# Antibody Fv designs against toxin CcdB from Sphingomonadaceae

Target, whose residues carry no prefix: MARFCVHRLPDGVYVLDCQTDLLDHLTTRFVVPLVPLDDVGTPMARLNPQFNVDGHRLVMMTQFSGAVPARSLGKVVLSLRDQDYEISKALDMLIAGF

Starting Fv, with heavy (H:) and light (L:) chains each numbered sequentially: VH: QVQLQESGPGLVAPSQSLSITCTVSGFSSTDLIVNWVRQPPGKGLEWLGMINDDDDEAYNSALKSRLSISKDNSKSQVFLKMNSLHTDDTARYYCARAKLIPRYYWGQGTTLTVSS VL: DIVLTQSPASLSASVGETVTITCRASGNIDFFTAWYQQKQGKSPQLLVYSAKKLADGVPSRFSGSGSGTQYSLKINSLQPEDFGSYYCQHTFFGPPTFGGGTKLEIK

Folding the sequences together gives this model.
Amino acid sequence: MARFCVHRLPDGVYVLDCQTDLLDHLTTRFVVPLVPLDDVGTPMARLNPQFNVDGHRLVMMTQFSGAVPARSLGKVVLSLRDQDYEISKALDMLIAGF
Amino acid sequence: QVQLQESGPGLVAPSQSLSITCTVSGFSSTDLIVNWVRQPPGKGLEWLGMINDDDDEAYNSALKSRLSISKDNSKSQVFLKMNSLHTDDTARYYCARAKLIPRYYWGQGTTLTVSS
Amino acid sequence: DIVLTQSPASLSASVGETVTITCRASGNIDFFTAWYQQKQGKSPQLLVYSAKKLADGVPSRFSGSGSGTQYSLKINSLQPEDFGSYYCQHTFFGPPTFGGGTKLEIK
């Protein structure tokens, strides 16, 4: 339900919710910031996949992932569930290196 | 291009309430996030709170009990209300916009003096 | 909570000199860092965003650098109009924070 949904935080930052739906009862969500391509240097092809969100080309900055309070996420802007392979590869690269 | 102009009462007595208006002019208010920041004379910048285009609000935790932020989209205005003013609330008050990655573009500010 | 420690608090330098102002963070602030210039009696103006990118109209004598928890603003060949205060800012995963400021006085 919530996994791989994109939210815009109140301060305007987009985040990708990467937490399993099995843990929807926790008060936190594990998220990854999505940062405009123009604001990043050279994204790594596997670690930092790119997506179109709200007319922006955004880069998944997996290495800056963290936990946020679930109630702070607000409404879903977009679902990236159809990109689960690219997202999972990025998370696997961060966590396991493969 | 988006421009911001603050207007407020200038001088207010202690224990009274403050209302400052930020008038937003420009092409579109979608994706617009308005932040409130104050600066006491000779001191640094203190973030007060924000409201975005989805009506999400956040506040400085130390001031939250005295603050409210609201907006009127029909007039392109954002309001800062602060109750129970102290002389320590004397400052220049700014509204500032952000859009995607927080990078603030500031209004000119309005000075509030809290004095008997 | 991210705490920004900005140094020096004040700085005097002559026209033509190069100065560096630093901002240390209690956590990673990479792309979520900005620098502002505030001239006396004026509102803050954006100089640098995303740690390194110059805002439109900012002279190339300004440059931002840093990564992780340590960031710098460098001003090459100071001009009389560079007098004022400088603030770093961070916002992500919490309330926005500002550094304490650096007052730059030109001798």

All structures and binding effects here were computed and would need experiments to confirm them.

## CDR-L3 and the contacts with target Arg8 and Asp39

The first trial combined H:V34I, L:A51L, L:G94S and L:P95L, and was favored by the calculation over the starting design. None of these positions touched the target steadily before or after. Elsewhere, H:Ile33 lost its packing on Asp11 and L:Phe31 lost Met61, so the contacts did not explain the gain. A change in loop shape was possible, since glycine and proline strongly influence the backbone. All four swaps were carried forward.

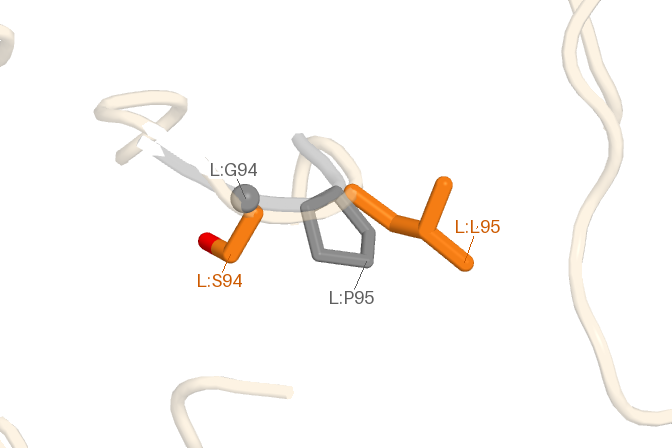
L:G94S and L:P95L, with no target residue near enough to draw; in close-ups, old side chains are gray, new ones orange and target residues blue. Here and below, any dashes link polar atoms that lie close in one sampled model; some don't hold up in repeat predictions, and the text doesn't count them.

Trial 2 made H:N52F, H:D54Y, L:S50Y and L:F93D, a set predicted to be severely damaging. No reliable binding pose emerged. Previously, H:Asn52 had hydrogen-bonded to the Pro10 backbone, H:Asp54 had paired with Arg8, L:Ser50 had grazed Asp39, and L:Phe93 had rested on Leu9, Val15, Val31 and Val68. Placing a carboxylate on that hydrophobic patch was a plausible cost, though no single swap could be blamed.

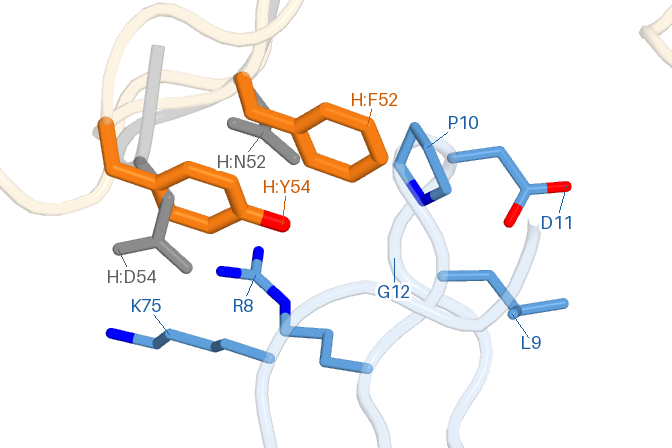
H:N52F and H:D54Y, laid onto the earlier design's pose, near target Arg8, Pro10 and Lys75.

H:D54Q with L:K53N, in trial 3, was predicted to be tolerated but brought no gain and was not kept. H:Gln54 only brushed Arg8, where the aspartate had formed a salt bridge. L:Lys53 had bonded to the Asp38 backbone and lain against Asp39, whereas L:Asn53 bonded to the Asp39 backbone. Neither charge appeared essential in this setting.

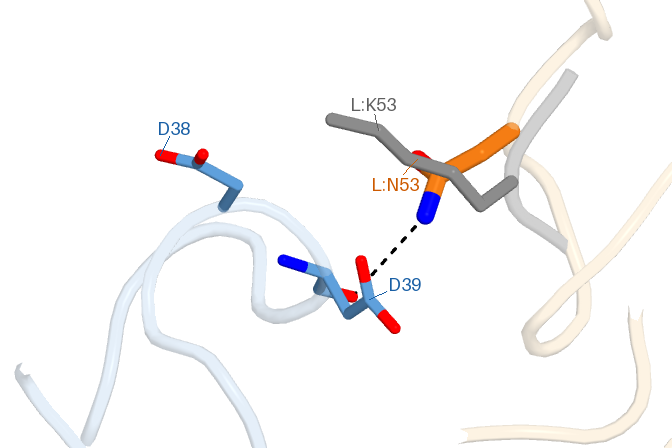
L:K53N beside target Asp38 and Asp39.

Trial 4 paired L:S50K with L:F93M, and the calculation was essentially indifferent. L:Lys50 turned a glancing contact with Asp39 into a salt bridge. L:Met93 kept Val15, Val31 and Val68 and exchanged Leu9 for Pro33, suggesting that a flexible hydrophobe could stand in for the ring. The heavy chain gained packing on Pro10 and Asp11 but lost some on Val35 and His56, and L:Phe32 also left Val35. Gains and losses may have cancelled, and the pair was set aside.

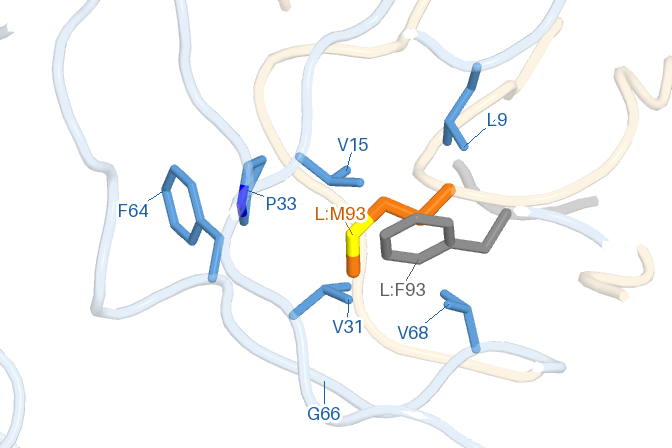
L:F93M among target Val15, Val31, Pro33 and Val68.

## The target surfaces around Val35, Phe64 and Pro10

On its own, L:F92I was predicted to be neutral in trial 5. The phenylalanine had packed on Pro33; the isoleucine lay against Val13, and H:Ile33 regained Asp11. An aromatic ring seemed unnecessary here, but the best design so far stayed unchanged.

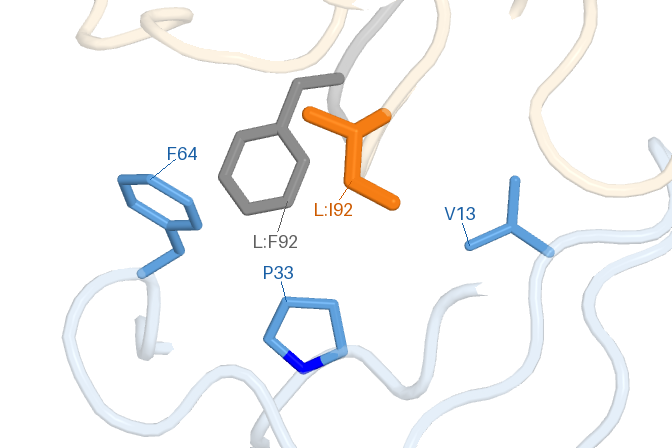
L:F92I near target Val13, Pro33 and Phe64.

The calculation favored trial 6, which introduced L:F31I and L:F92L. L:Ile31 kept the contact with Val35 and gave up Phe64, while L:Leu92 sat on Pro33 as its predecessor had. H:Ile33 gained Asp11 and Gly12, H:Met50 gained Asp11, and H:Leu100 left His56. Smaller light-chain side chains may have let the heavy chain settle closer to the Asp11 loop. Both swaps were kept, with their shares of the gain unresolved.

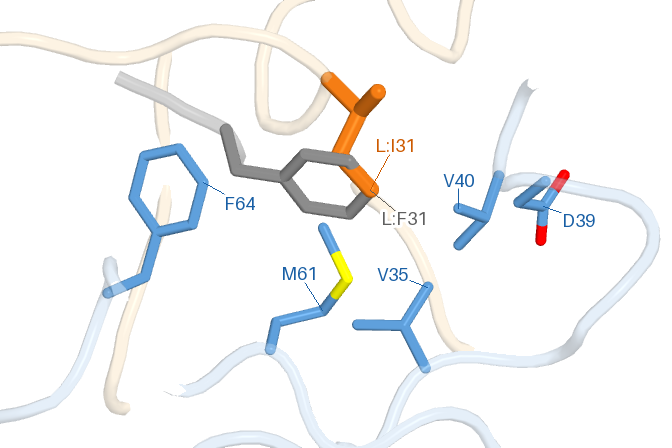
L:F31I with target Val35, Asp39 and Phe64.

Trial 7 changed only H:D56L, in CDR-H2, and was predicted to be advantageous. The aspartate had lain against Pro10, a nonpolar ring that offers a carboxylate no partner. Leucine kept that contact and reached Gly74, probably covering the surface at a lower cost in lost hydration. L:Ile31 also gained Asp39 and L:Ser94 gained Pro10, although packing on Gly12, Val15 and Pro33 was reduced. This became the best design so far.

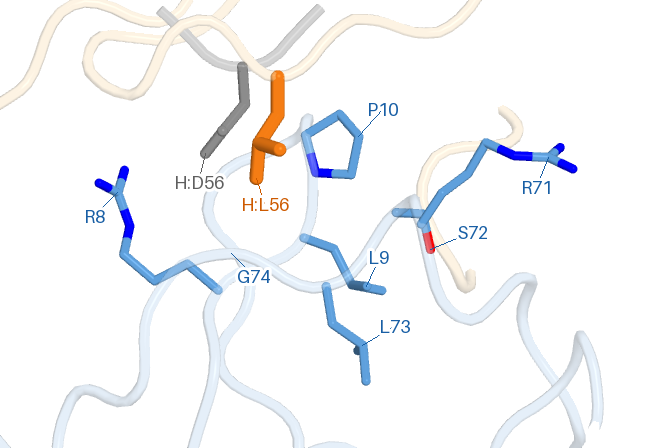
H:D56L beside target Pro10 and Gly74.

L:D30W, the swap in trial 8, was strongly disfavored by the calculation and dropped. L:Asp30 had packed on Phe64, and the tryptophan touched both Phe64 and Met61. The contacts did not account for the penalty. The indole may have been too bulky for this part of CDR-L1, and added hydrophobic contact evidently did not ensure a better prediction.

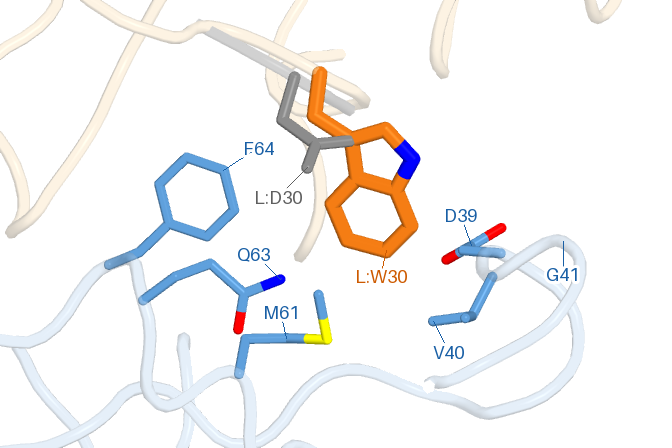
L:D30W near target Met61 and Phe64.

In trial 9, L:I31L was predicted to be highly damaging. Isoleucine had packed on Val35 and Asp39, but leucine left both for Phe64. Across the interface, H:Asp54 moved from Arg8 to Gly74 and Lys75, H:Leu56 lost Gly74, and H:Ala58 lost Pro10. Because these isomers differ only in branching, shape was the likely cause, with a local misfit shifting the whole pose. L:Ile31 stayed.

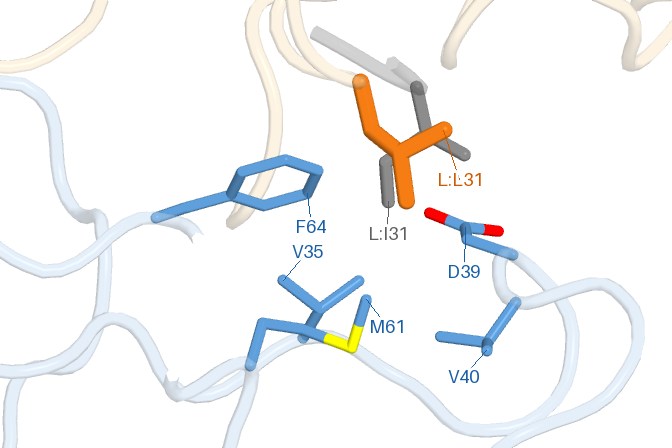
L:I31L among target Val35, Asp39 and Phe64.

Trial 10 made the opposite exchange in the heavy chain, H:L56I, which the calculation disfavored. Isoleucine still packed on Pro10 but touched Ser72 in place of Gly74, and the salt bridge from H:Asp54 to Arg8 disappeared. Branching next to the backbone seemed to suit this site less well, so leucine was retained.

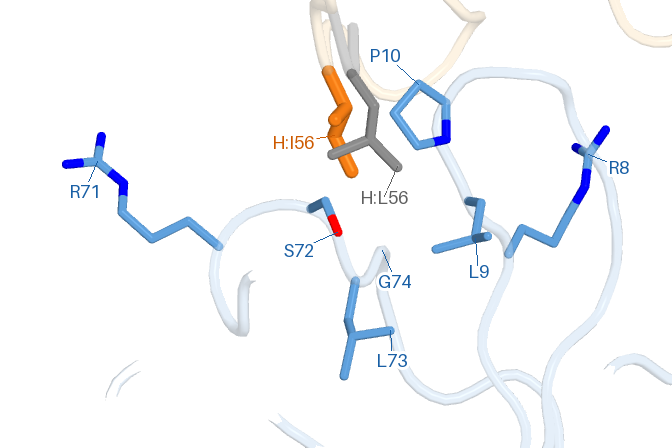
H:L56I near target Pro10, Ser72 and Gly74.

For trial 11, L:I29W accompanied L:I31L, and the prediction was severe damage. L:Trp29 only grazed Phe64, as the isoleucine had. L:Leu31 again abandoned Val35 and Asp39 for Phe64, H:Asp54 again lost Arg8, and L:Asn28 came off Phe64. The leucine had already been costly alone, so the discarded pair said little about the tryptophan.

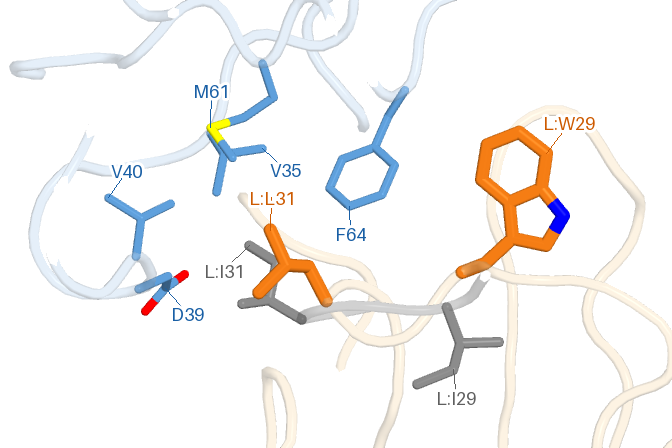
L:I31L and L:I29W with target Val35, Asp39 and Phe64.

## CDR-L2 and the heavy-chain loops

L:S50P and L:K53H, tested together in trial 12, were heavily disfavored by the calculation and not adopted. L:Ser50 had by then been hydrogen-bonding to Asp39, whereas proline, which has no donor, made no lasting contact. L:His53 lost the lysine's bond to the Asp38 backbone and only skimmed Asp39. L:Ile31 also left Asp39, and L:Asp30 left Phe64. Since asparagine at L:53 had kept a hydrogen bond and been tolerated, losing the bonds to this acidic edge probably mattered more than losing the charge.

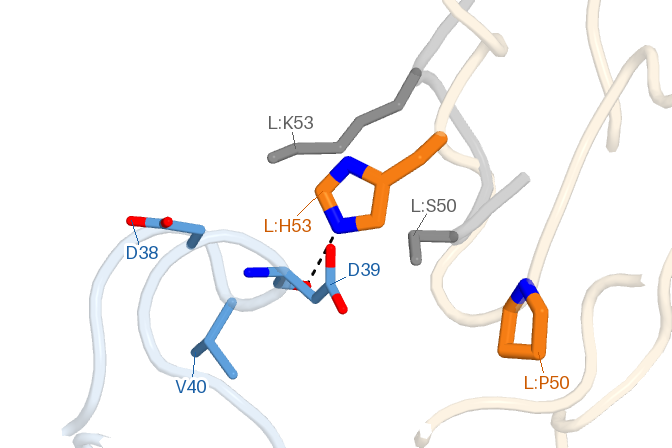
L:K53H and L:S50P facing target Asp38, Asp39 and Val40.

Trial 13 brought in H:L56T and L:L92V, and was predicted to be very damaging. H:Thr56 lost the packing on Pro10 and Gly74, and L:Val92 lost the leucine's faint contacts with Pro33 and Phe64. H:Asn52 no longer bonded to the Leu9 and Pro10 backbone, and H:Ile33 left Asp11; new contacts with His56 and Phe64 did not compensate. The shorter side chains may have loosened the hold on the Pro10 loop, although neither was tested alone. Both leucines remained.

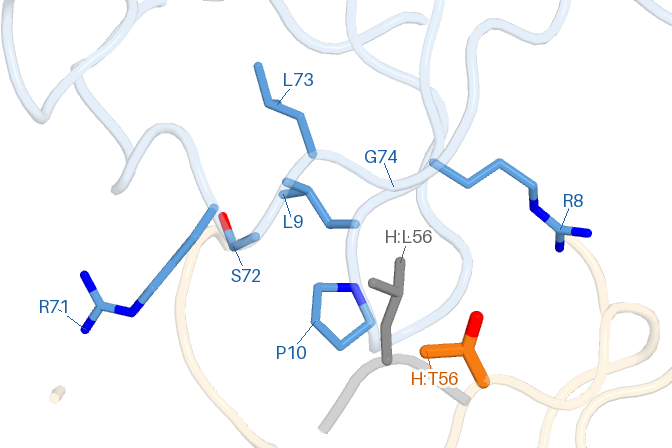
H:L56T beside target Pro10 and Gly74.

In trial 14, the calculation favored H:D54E with H:L100R. H:Glu54 preserved the salt bridge to Arg8 and added a hydrogen bond to the Lys75 backbone, plausibly through its extra reach. In CDR-H3, H:Arg100 kept the leucine's packing on Gly12 and Tyr14, lost Pro36, and brought a like charge near Arg8. H:Arg103 also lost its salt bridge to Asp39. The glutamate offered the more obvious explanation, but the swaps were not separated, and both went forward.

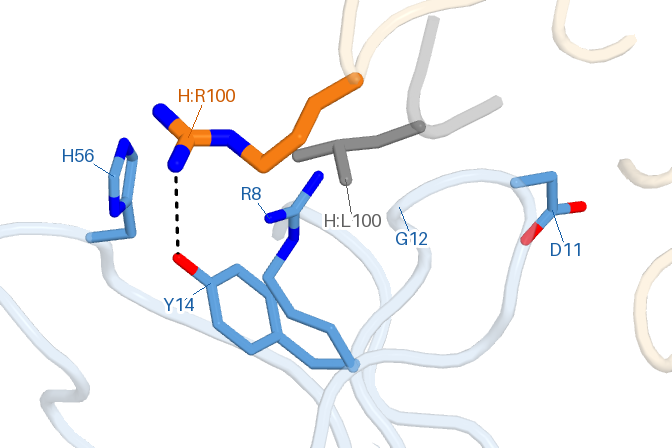
H:L100R near target Arg8, Gly12 and Tyr14, with the old binder laid onto the new pose.

Trial 15 combined H:Y104E and L:I29V, which were predicted to be advantageous and entered the best design so far. Neither residue at H:104 contacted the target steadily, and L:Val29 brushed Phe64 just as isoleucine had. L:Lys53 gained a salt bridge with Asp38, while H:Arg100 left Tyr14. Any benefit was probably indirect, and the direct contacts could not assign it to either swap.

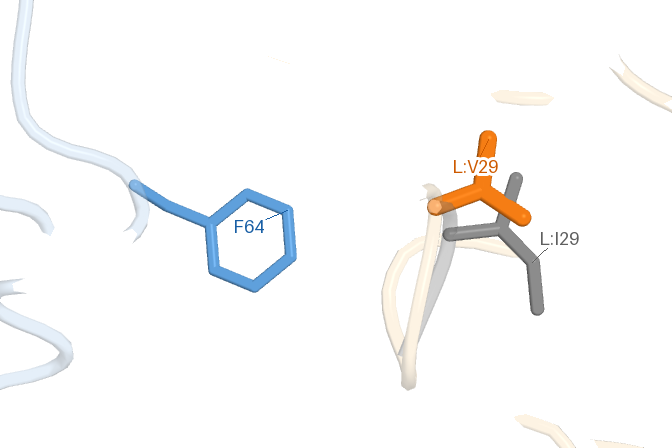
L:I29V next to target Phe64.

## CDR-L3 and target Asp11

The calculation strongly disfavored L:F93W with L:S94G in trial 16. Tryptophan kept the phenylalanine's contacts with Val31, Pro33, Ser65, Gly66 and Val68, but traded Leu9 for Phe64. L:Ser94 had come to pack on Pro10 and Asp11 and to hydrogen-bond with both the backbone and side chain of Asp11; glycine hardly reached that residue. H:Leu56 also lost Ser72, and L:Lys53 lost its bridge to Asp38. The missing hydroxyl was a likely cost, though the larger ring may have contributed. Neither swap was kept.

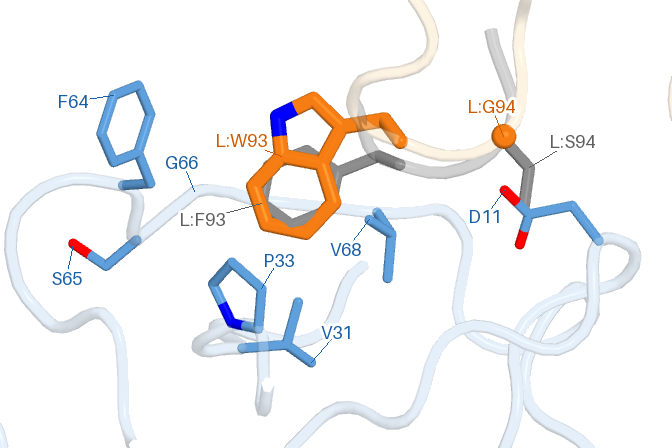
L:F93W and L:S94G with target Asp11, Val31, Phe64 and Val68.

Trial 17 made H:M50E and L:S94L, and was predicted to be severely damaging. H:Glu50 packed on Pro10 and Asp11 like the methionine, but set a negative charge beside the aspartate. L:Leu94 lay against Leu9, Pro10, Pro69 and Ser72 without the serine's hydrogen bonds, and the bridge from L:Lys53 to Asp38 was lost. Asp11 thus faced a like charge while losing a donor, a plausible reason for the penalty. This pair was also discarded.

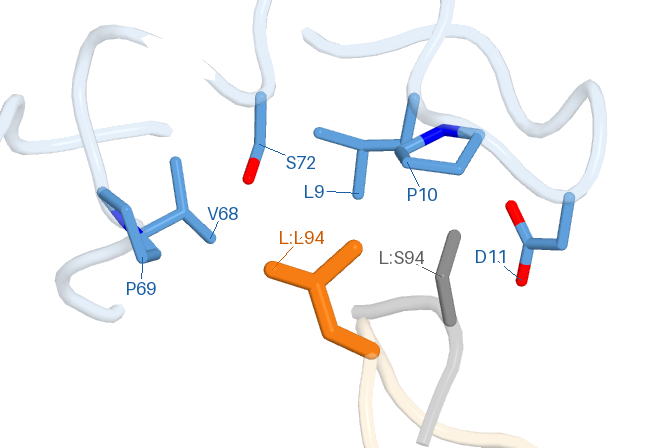
L:S94L near target Leu9, Pro10, Asp11 and Pro69.

## What this target wants from a binder

The best design overall came from trial 15. It had a confidently modelled interface and was very strongly favored by the calculation over the start. It carried H:V34I, H:D54E, H:D56L, H:L100R, H:Y104E, L:I29V, L:F31I, L:A51L, L:F92L, L:G94S and L:P95L.

Final sequence: VH: QVQLQESGPGLVAPSQSLSITCTVSGFSSTDLIINWVRQPPGKGLEWLGMINDEDLEAYNSALKSRLSISKDNSKSQVFLKMNSLHTDDTARYYCARAKRIPREYWGQGTTLTVSS VL: DIVLTQSPASLSASVGETVTITCRASGNVDIFTAWYQQKQGKSPQLLVYSLKKLADGVPSRFSGSGSGTQYSLKINSLQPEDFGSYYCQHTLFSLPTFGGGTKLEIK

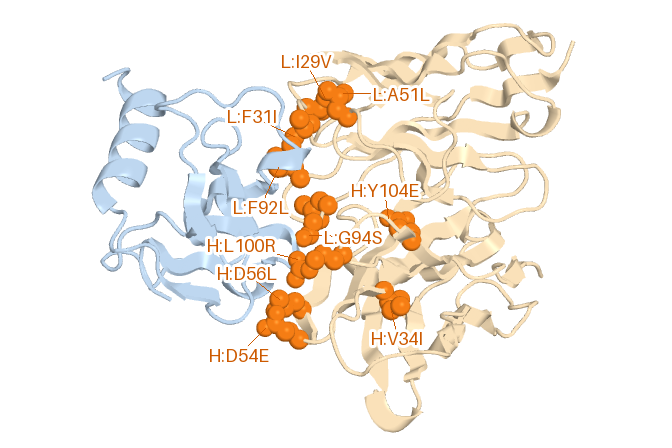
The final complex, with the target pale blue, the binder pale orange and side chains that differ from the start as orange spheres.

The predictions favored enclosing the target's Pro10–Asp11 loop with nonpolar side chains and neutral hydrogen-bond donors. H:Ile33, H:Met50, H:Leu56 and H:Ala58 supplied the packing, while H:Asn52 and L:Ser94 supplied the bonds. Leucine at H:56 outperformed both aspartate and isoleucine. H:Glu54 reached the nearby Lys75 backbone, but its bridge to Arg8 was absent from the final model and seemed dispensable.

On the hydrophobic face, the calculation favored well-fitted side chains of moderate size. L:Phe93 covered Leu9, Val31, Pro33 and Val68, with methionine tolerated in a paired swap. L:Phe32 spanned Pro33, Val35 and Phe64, and L:Ile31 sat on Val35 and Asp39. The acidic Asp38–Asp39 edge suited donors such as L:Ser50 and L:Lys53, although an added positive charge gave no clear benefit.

The clearest swaps to avoid were tryptophan at L:30 and leucine at L:31, each predicted to be highly damaging alone. Evidence from combined swaps also argued against an acid at H:50 or L:93, short side chains at H:56 and L:92, and removal of the hydrogen-bond donors at H:52, L:50 or L:94.